# Side-chain substitutions in a minibinder against phospholipase D

The target is phospholipase D from Enterobacterales.

Target sequence: MFKYTLVAMTLLTCCYMPYASAAVIAGFSPGGTALSLILQFTRTARISADVAAYDFTSRPVAQELSAAVARGVTVRLVADEKKSRDRWSLVSELACSGIQVRINSTYSIMHNKFIVADGNAVETGSFNYTFSAEKRNAENALVITGEPETAGLYQAEFNRLWSESVPLSCARQS

Starting binder: QDYSSFGVTAEYDEKKDEVTFFFADGGSWTGPKKDFDPKDIDKYSFEFELTKNDKGEYVATVTKVTKKD

This is the structural model for those sequences.
Amino acid sequence: MFKYTLVAMTLLTCCYMPYASAAVIAGFSPGGTALSLILQFTRTARISADVAAYDFTSRPVAQELSAAVARGVTVRLVADEKKSRDRWSLVSELACSGIQVRINSTYSIMHNKFIVADGNAVETGSFNYTFSAEKRNAENALVITGEPETAGLYQAEFNRLWSESVPLSCARQS
Amino acid sequence: QDYSSFGVTAEYDEKKDEVTFFFADGGSWTGPKKDFDPKDIDKYSFEFELTKNDKGEYVATVTKVTKKD
Repeated sequence: MFKYTLVAMTLLTCCYMPYASAAVIAGFSPGGTALSLILQFTRTARISADVAAYDFTSRPVAQELSAAVARGVTVRLVADEKKSRDRWSLVSELACSGIQVRINSTYSIMHNKFIVADGNAVETGSFNYTFSAEKRNAENALVITGEPETAGLYQAEFNRLWSESVPLSCARQS
Repeated sequence: QDYSSFGVTAEYDEKKDEVTFFFADGGSWTGPKKDFDPKDIDKYSFEFELTKNDKGEYVATVTKVTKKD
């Protein structure tokens, strides 16, 4: 009885550790710091990675999402319908690679480009997950941590988009 | 085969002299060994067609496999 009580008090002390400071980290294109920030952020996901994307052609980002699935992370993607049909889009390949994908056709453009990791951290900015955003465009990206209200707002927006979006599956031969 | 990059594996069928690419969600695509080498799996690109089924849900079908250089 006393031994378990001591262990429980130790765990409670760990739960009451001092509040971690909020952090905002920025990256840019050109220069590679936006892509590097997005890749590093995606690697930090341990439970979930929820992606809202307009245009998705970046193989480095796709590789990190697939690696997250291999780690046991639940990965979800909401993608714009029209851009998902483009020849260079990776959206269908991601759906065939173990990522849960839904297609949004509700708006003229579903123009988001954000990632929510573990329900508590956010990546956002101008950077479509594309080769052009890495190599050809001027872009910004932010990673926001230690901001539970902001993370909650982005998680709620992802969930809203997800609920109105239509599943995409990989064809099987019969 | 290393699955982590794109969720694709390759198998060689020696009897048919064919290579099959398997996707994690159960899709596949088969072509002749002369055109496709399992050792080069990281060099292949996959093109898809996006259609709707009878439930109004989207389905991705592999329509083309190409080798980058």

All structures and binding effects described here are computational predictions, not measurements.

## The loop beside target Cys96 and the adjoining strand

The first mutant carries D25S. Binder Asp25 rests against target Cys96 and shares a main-chain hydrogen bond with it. Predicted affinity increases, and the substitution is kept. Ser25 preserves both contacts and adds hydrogen bonds to the backbone of target Ala95, Cys96 and Gly98. A small hydroxyl probably suits this site because it can donate to carbonyl oxygens, which a charged carboxylate cannot.

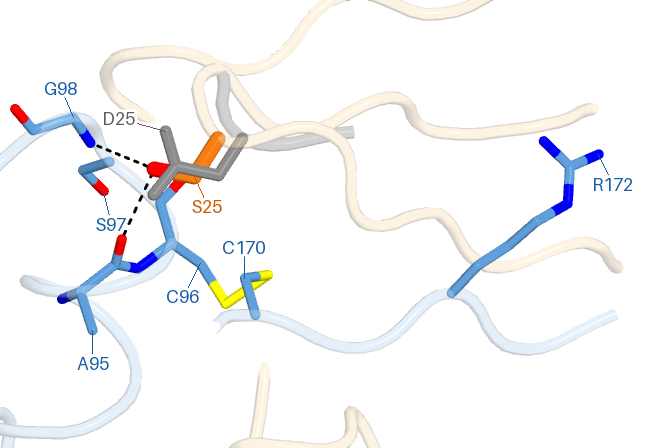
D25S beside target Ala95, Cys96 and Gly98, with the old side chain gray, the new one orange and target residues blue. Only one of the repeated predictions is pictured each time, with dashes for its possible hydrogen bonds; the description keeps to bonds found in a majority of the models.

S28T/K68V comes next. Binder Ser28 pairs its backbone with that of target Gln173, while Lys68 has no lasting contact. This mutant is predicted to bind better and becomes the best design so far. Thr28 bonds to the Gln173 backbone, Val68 stays clear, and binder Ser4 gains a backbone hydrogen bond to target Arg59. Threonine's preference for strands may help, as may removing a positive charge that began near Arg59; the two cannot be separated.

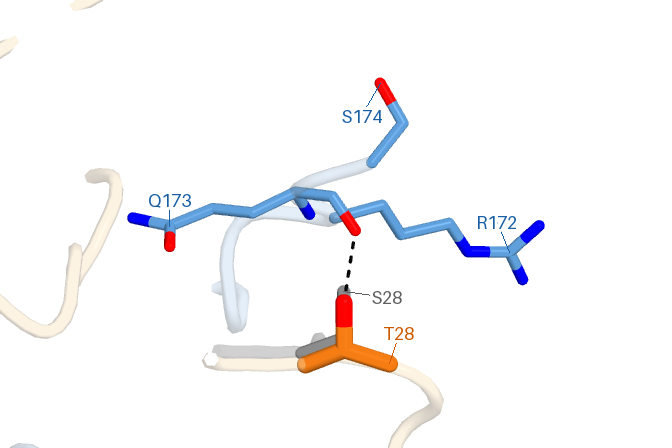
S28T near target Arg172 and Gln173.

## The strands facing target Ser92 and Leu168

In F46W/A60V, binder Phe46 only grazes target Glu93, whereas Ala60 sits against Ser92 and pairs with the backbone of Ser169 and Ala171. Predicted affinity falls sharply, and the pair is dropped. No reliable binding arrangement emerges. Valine may crowd the space beside Ser92, although the larger tryptophan could also be responsible.

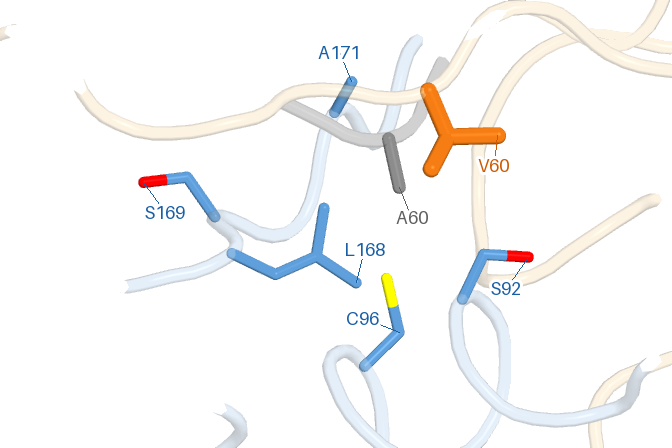
A60V among target Ser92, Cys96 and Ser169.

E11K/L50Y alters binder Glu11, which has no steady contact, and Leu50, which lies against target Arg85 and Leu168 and bonds to Arg85 through its backbone. The mutant scores about level with the best design so far and is not adopted. Tyr50 keeps those contacts, reaches Ile103, and hydrogen-bonds to Ser84 and the Glu81 backbone; Lys11 touches nothing steadily. Losses elsewhere may cancel these gains, since binder Ser4 releases Arg59 and Phe6 leaves Leu94 and Ser97.

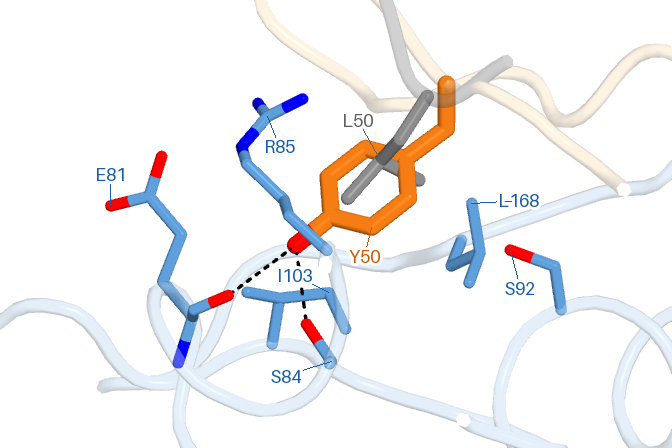
L50Y among target Glu81, Ser84, Arg85 and Ile103.

V59A/A60Q changes binder Val59, which touches target Ala171, and Ala60, beside target Ser92. The pair is expected to reduce affinity greatly and is discarded. The complex cannot be modelled with confidence. Glutamine may be too long for position 60, while alanine at 59 offers less nonpolar surface.

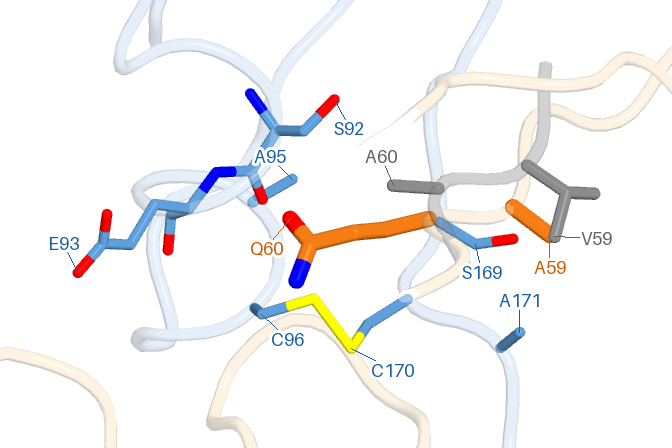
V59A/A60Q laid onto the earlier pose, near target Ser92, Cys170 and Ala171.

Y3K/Y58T replaces two binder tyrosines. Tyr3 leans on target Arg59; Tyr58 contacts Glu81, Ile103, Val166 and Leu168 and pairs with the backbone of Pro167 and Ser169. This mutant is predicted to bind far worse and is set aside. Its placement is uncertain, but threonine presumably cannot cover the ring's hydrophobic patch, and lysine may be repelled by Arg59.

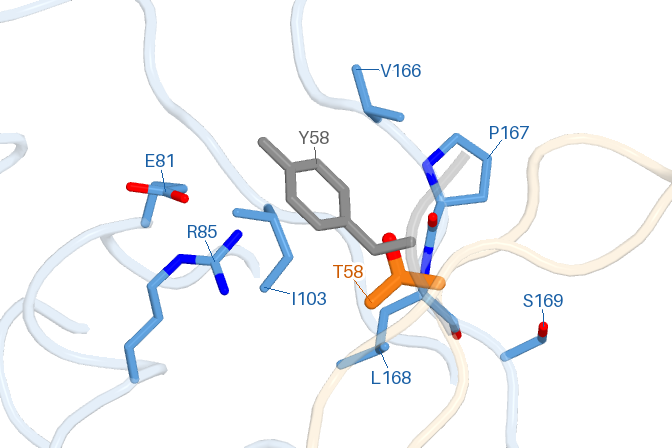
Y58T laid onto the earlier pose, with target Ile103, Val166 and Leu168.

## The target's helices and the strand edge

In S5Q/E57R, binder Ser5 brushes target Arg59 and Gln63, and Glu57 rests on Val166. Predicted affinity decreases steeply, so neither substitution stays. Gln5 skims Gln63 and Ser66, Arg57 only grazes Val166, Pro167 and Ser169, and binder Ser4 loses its bond to Arg59. These modest changes do not fully explain so large a decline.

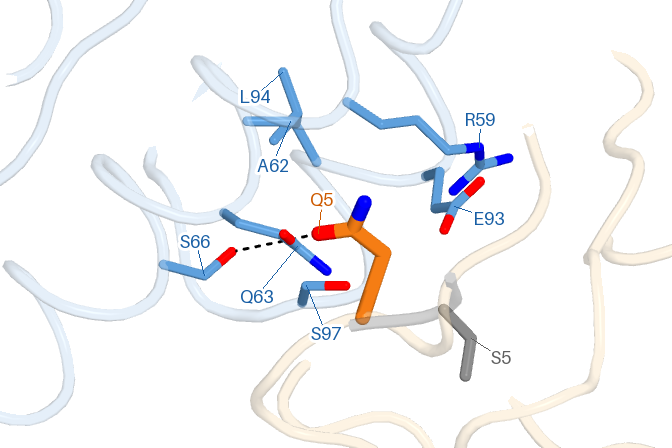
S5Q near target Arg59, Gln63 and Ser66.

F23Y/F48Y adds a hydroxyl to two binder rings: Phe23, on target Cys96, and Phe48, on Ser92, Glu93 and Cys96. The mutant scores far below the best design so far and is rejected. No dependable complex is obtained. One or both hydroxyls may be buried without a partner, paying the cost of shedding water for nothing in return.

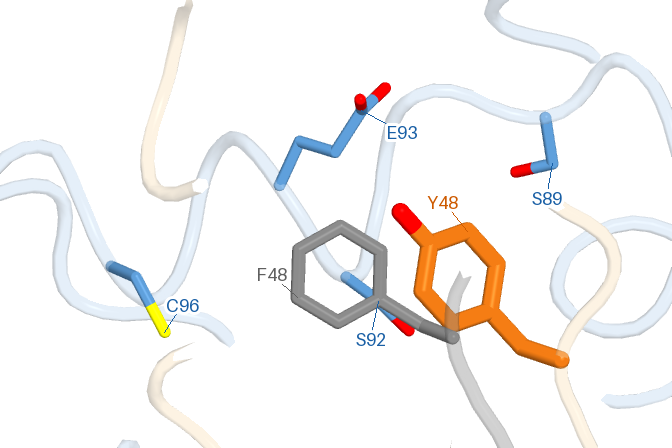
F48Y beside target Ser92, Glu93 and Cys96.

F6Y/L50F alters binder Phe6, nestled among target Ala62, Gln63, Ser66, Glu93, Leu94 and Ser97, and Leu50, against Arg85 and Leu168. Binding is predicted to be much worse, and the pair is not retained. The model settles on no clear pose. Because position 50 has already accommodated a ring, a hydroxyl in the enclosed site at 6 is the likelier cause.

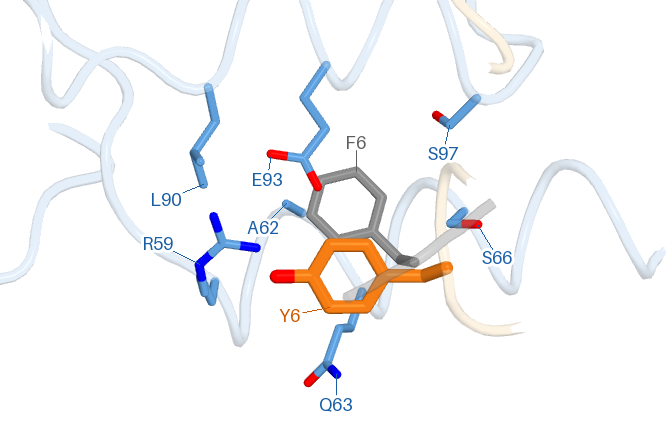
F6Y laid onto the earlier pose, among target Ala62, Ser66 and Glu93.

With Y3F/S25P, the residues replaced are binder Tyr3, on target Arg59, and Ser25, bonded to the backbone of Ala95, Cys96 and Gly98. A large decrease in predicted affinity rules the pair out. The binder's position is unresolved. Proline has neither a hydroxyl nor a backbone NH, so it probably dismantles that network, though losing the Tyr3 hydroxyl may contribute.

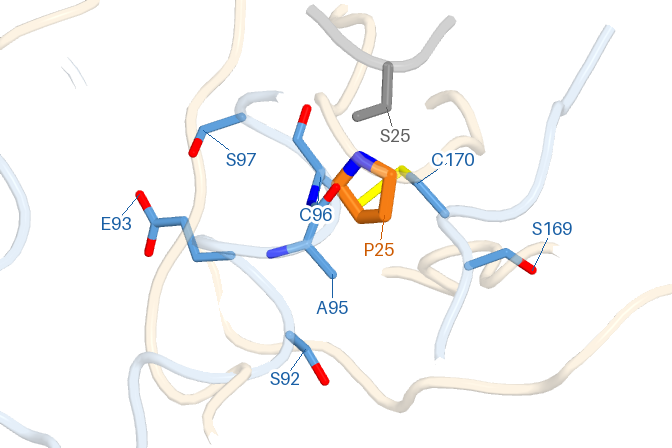
S25P laid onto the earlier pose, beside target Ala95, Cys96 and Ser97.

F6Y/A24V revisits binder Phe6, between the target's helices, along with Ala24, which touches Ser97 and pairs with the Cys96 backbone. It is expected to reduce affinity substantially and is left behind. Tyr6 bonds to Ser97 through its backbone but stops packing against Ser66, Leu94 and Ser97. Val24 keeps alanine's contacts and adds Gly98, while binder Ser25 loses its bond to Gly98 and Ser4 its bond to Arg59. Extra bulk at either position may displace these loops.

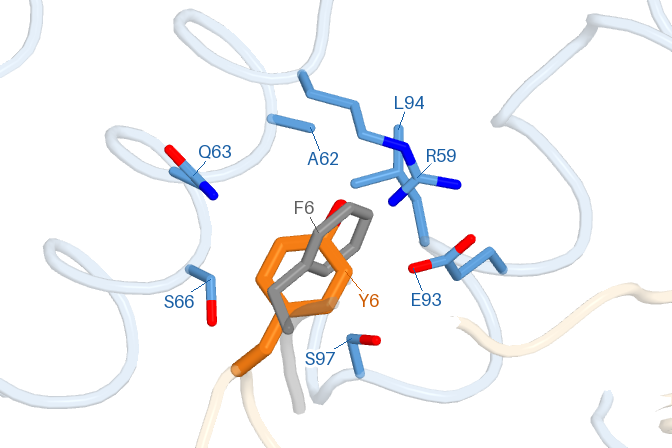
F6Y with target Ala62, Gln63, Glu93 and Leu94.

S4F replaces binder Ser4, which hydrogen-bonds to target Gln63 and, through its backbone, to Arg59. Predicted affinity drops steeply, and serine stays. No credible pose is found. A bulky ring without a hydroxyl seems ill suited to this polar site.

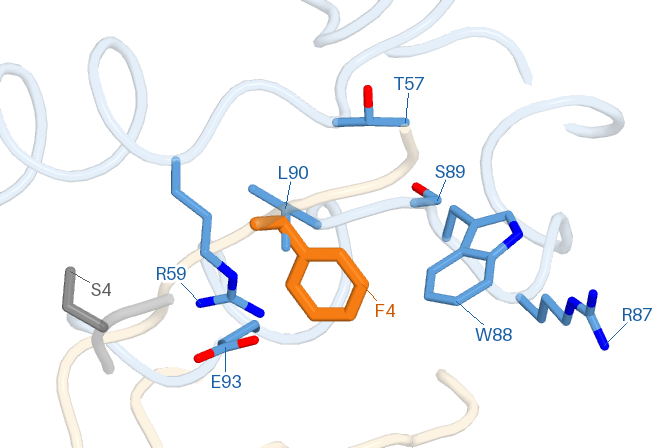
S4F laid onto the earlier pose, near target Thr57, Arg59 and Glu93.

## Around the target's C-terminal segment

Q1W/V59Q changes binder Gln1, against target Phe131, and Val59, against Ala171. The mutant is predicted to bind far worse and is abandoned. Its contacts cannot be assigned reliably. Like alanine earlier, glutamine gives up valine's branched, strand-favoring shape, but neither substitution at 59 appears alone.

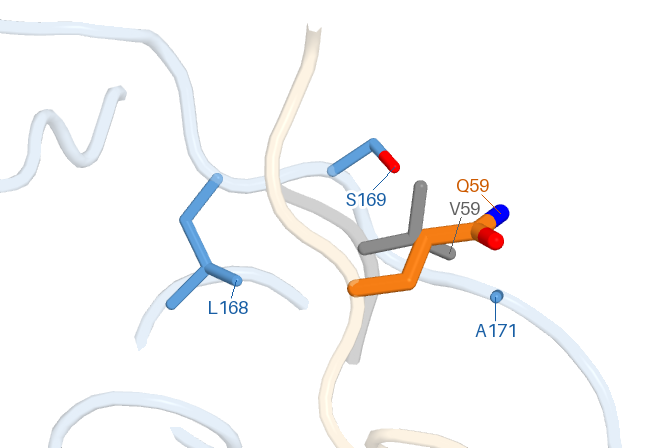
V59Q near target Leu168, Ser169 and Ala171.

T28Q replaces binder Thr28, which bonds to the backbone of target Gln173. It scores below the best design so far, so threonine remains. Gln28 lies against Arg172 and loses the bond, while binder Ser4 and Phe6 also shed contacts. A short hydroxyl side chain appears to fit better here.

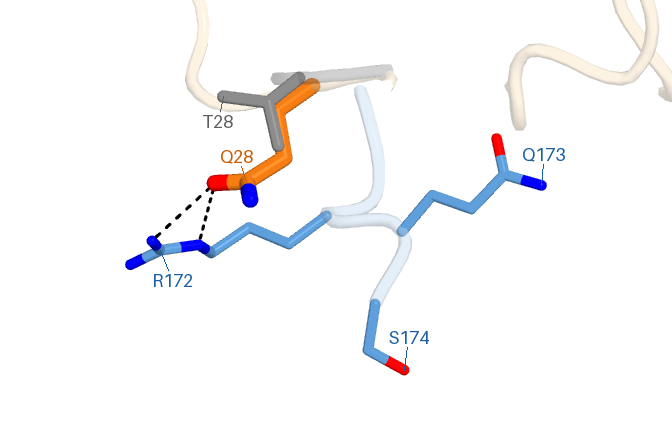
T28Q beside target Arg172 and Gln173.

A60E alone alters binder Ala60, tucked against target Ser92 and paired with Ser169 and Ala171. Predicted affinity decreases greatly, and alanine is retained. Again no trustworthy pose results. Burying a charge is costly, but the similar outcomes with valine and glutamine suggest that size is the shared problem.

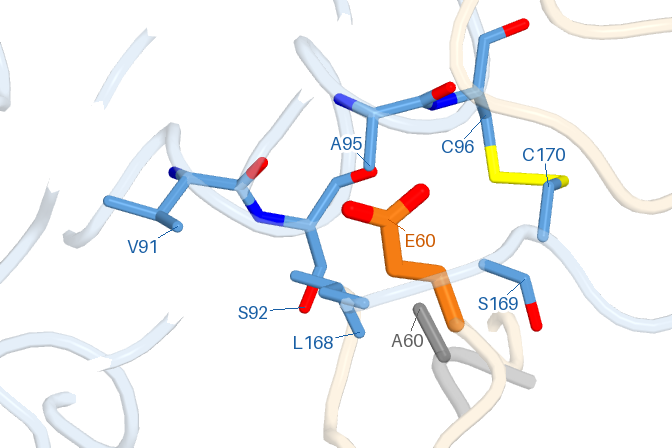
A60E laid onto the earlier pose, among target Ser92, Cys96 and Leu168.

L50Y/T51S changes binder Leu50, on target Arg85 and Leu168, and Thr51, which has no steady contact. The pair is expected to enhance affinity and is carried forward. Tyr50 keeps leucine's contacts, adds packing against Ser84 and Ile103, and hydrogen-bonds to Ser84. Ser51 stays clear, and binder Tyr58 trades packing on Glu81 for a hydrogen bond. Tyrosine plausibly suits this partly polar patch, yet it brought no net gain alongside E11K, so it cannot take sole credit.

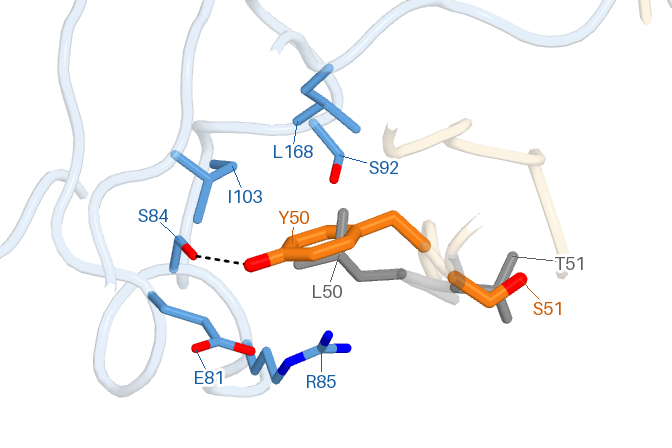
L50Y/T51S with target Glu81, Ser84, Arg85 and Leu168.

## The interface as a whole

The best design overall combines D25S, S28T, L50Y, T51S and K68V. It is predicted to bind far better than the starting binder, with a confidently modelled interface.

Final binder: QDYSSFGVTAEYDEKKDEVTFFFASGGTWTGPKKDFDPKDIDKYSFEFEYSKNDKGEYVATVTKVTKVD

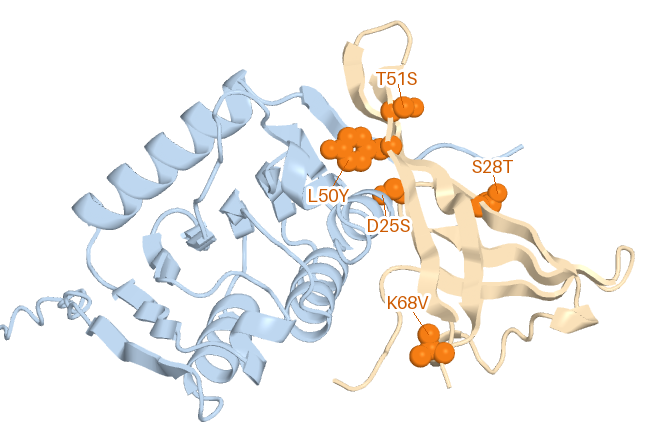
The final complex, with the target pale blue, the binder pale orange and the substituted side chains as orange spheres.

The predictions favor a binder strand that pairs with target Pro167, Ser169 and Ala171, carrying Tyr58 over the hydrophobic patch, Val59 beside it and a small alanine at 60. They favor short hydroxyl side chains at binder positions 4, 25 and 28, with Ser25 bonding to the target backbone around Cys96. Phenylalanine is preferred at binder positions 6, 23 and 48, and tyrosine can suit 50, near target Ser84, although this evidence comes from paired substitutions.

The clearest things to avoid are glutamate at binder position 60, phenylalanine at 4 and glutamine at 28. The paired mutants also argue against any enlargement at 60, proline at 25, a small residue at 58, and hydroxyls on the rings that pack against the target's helices.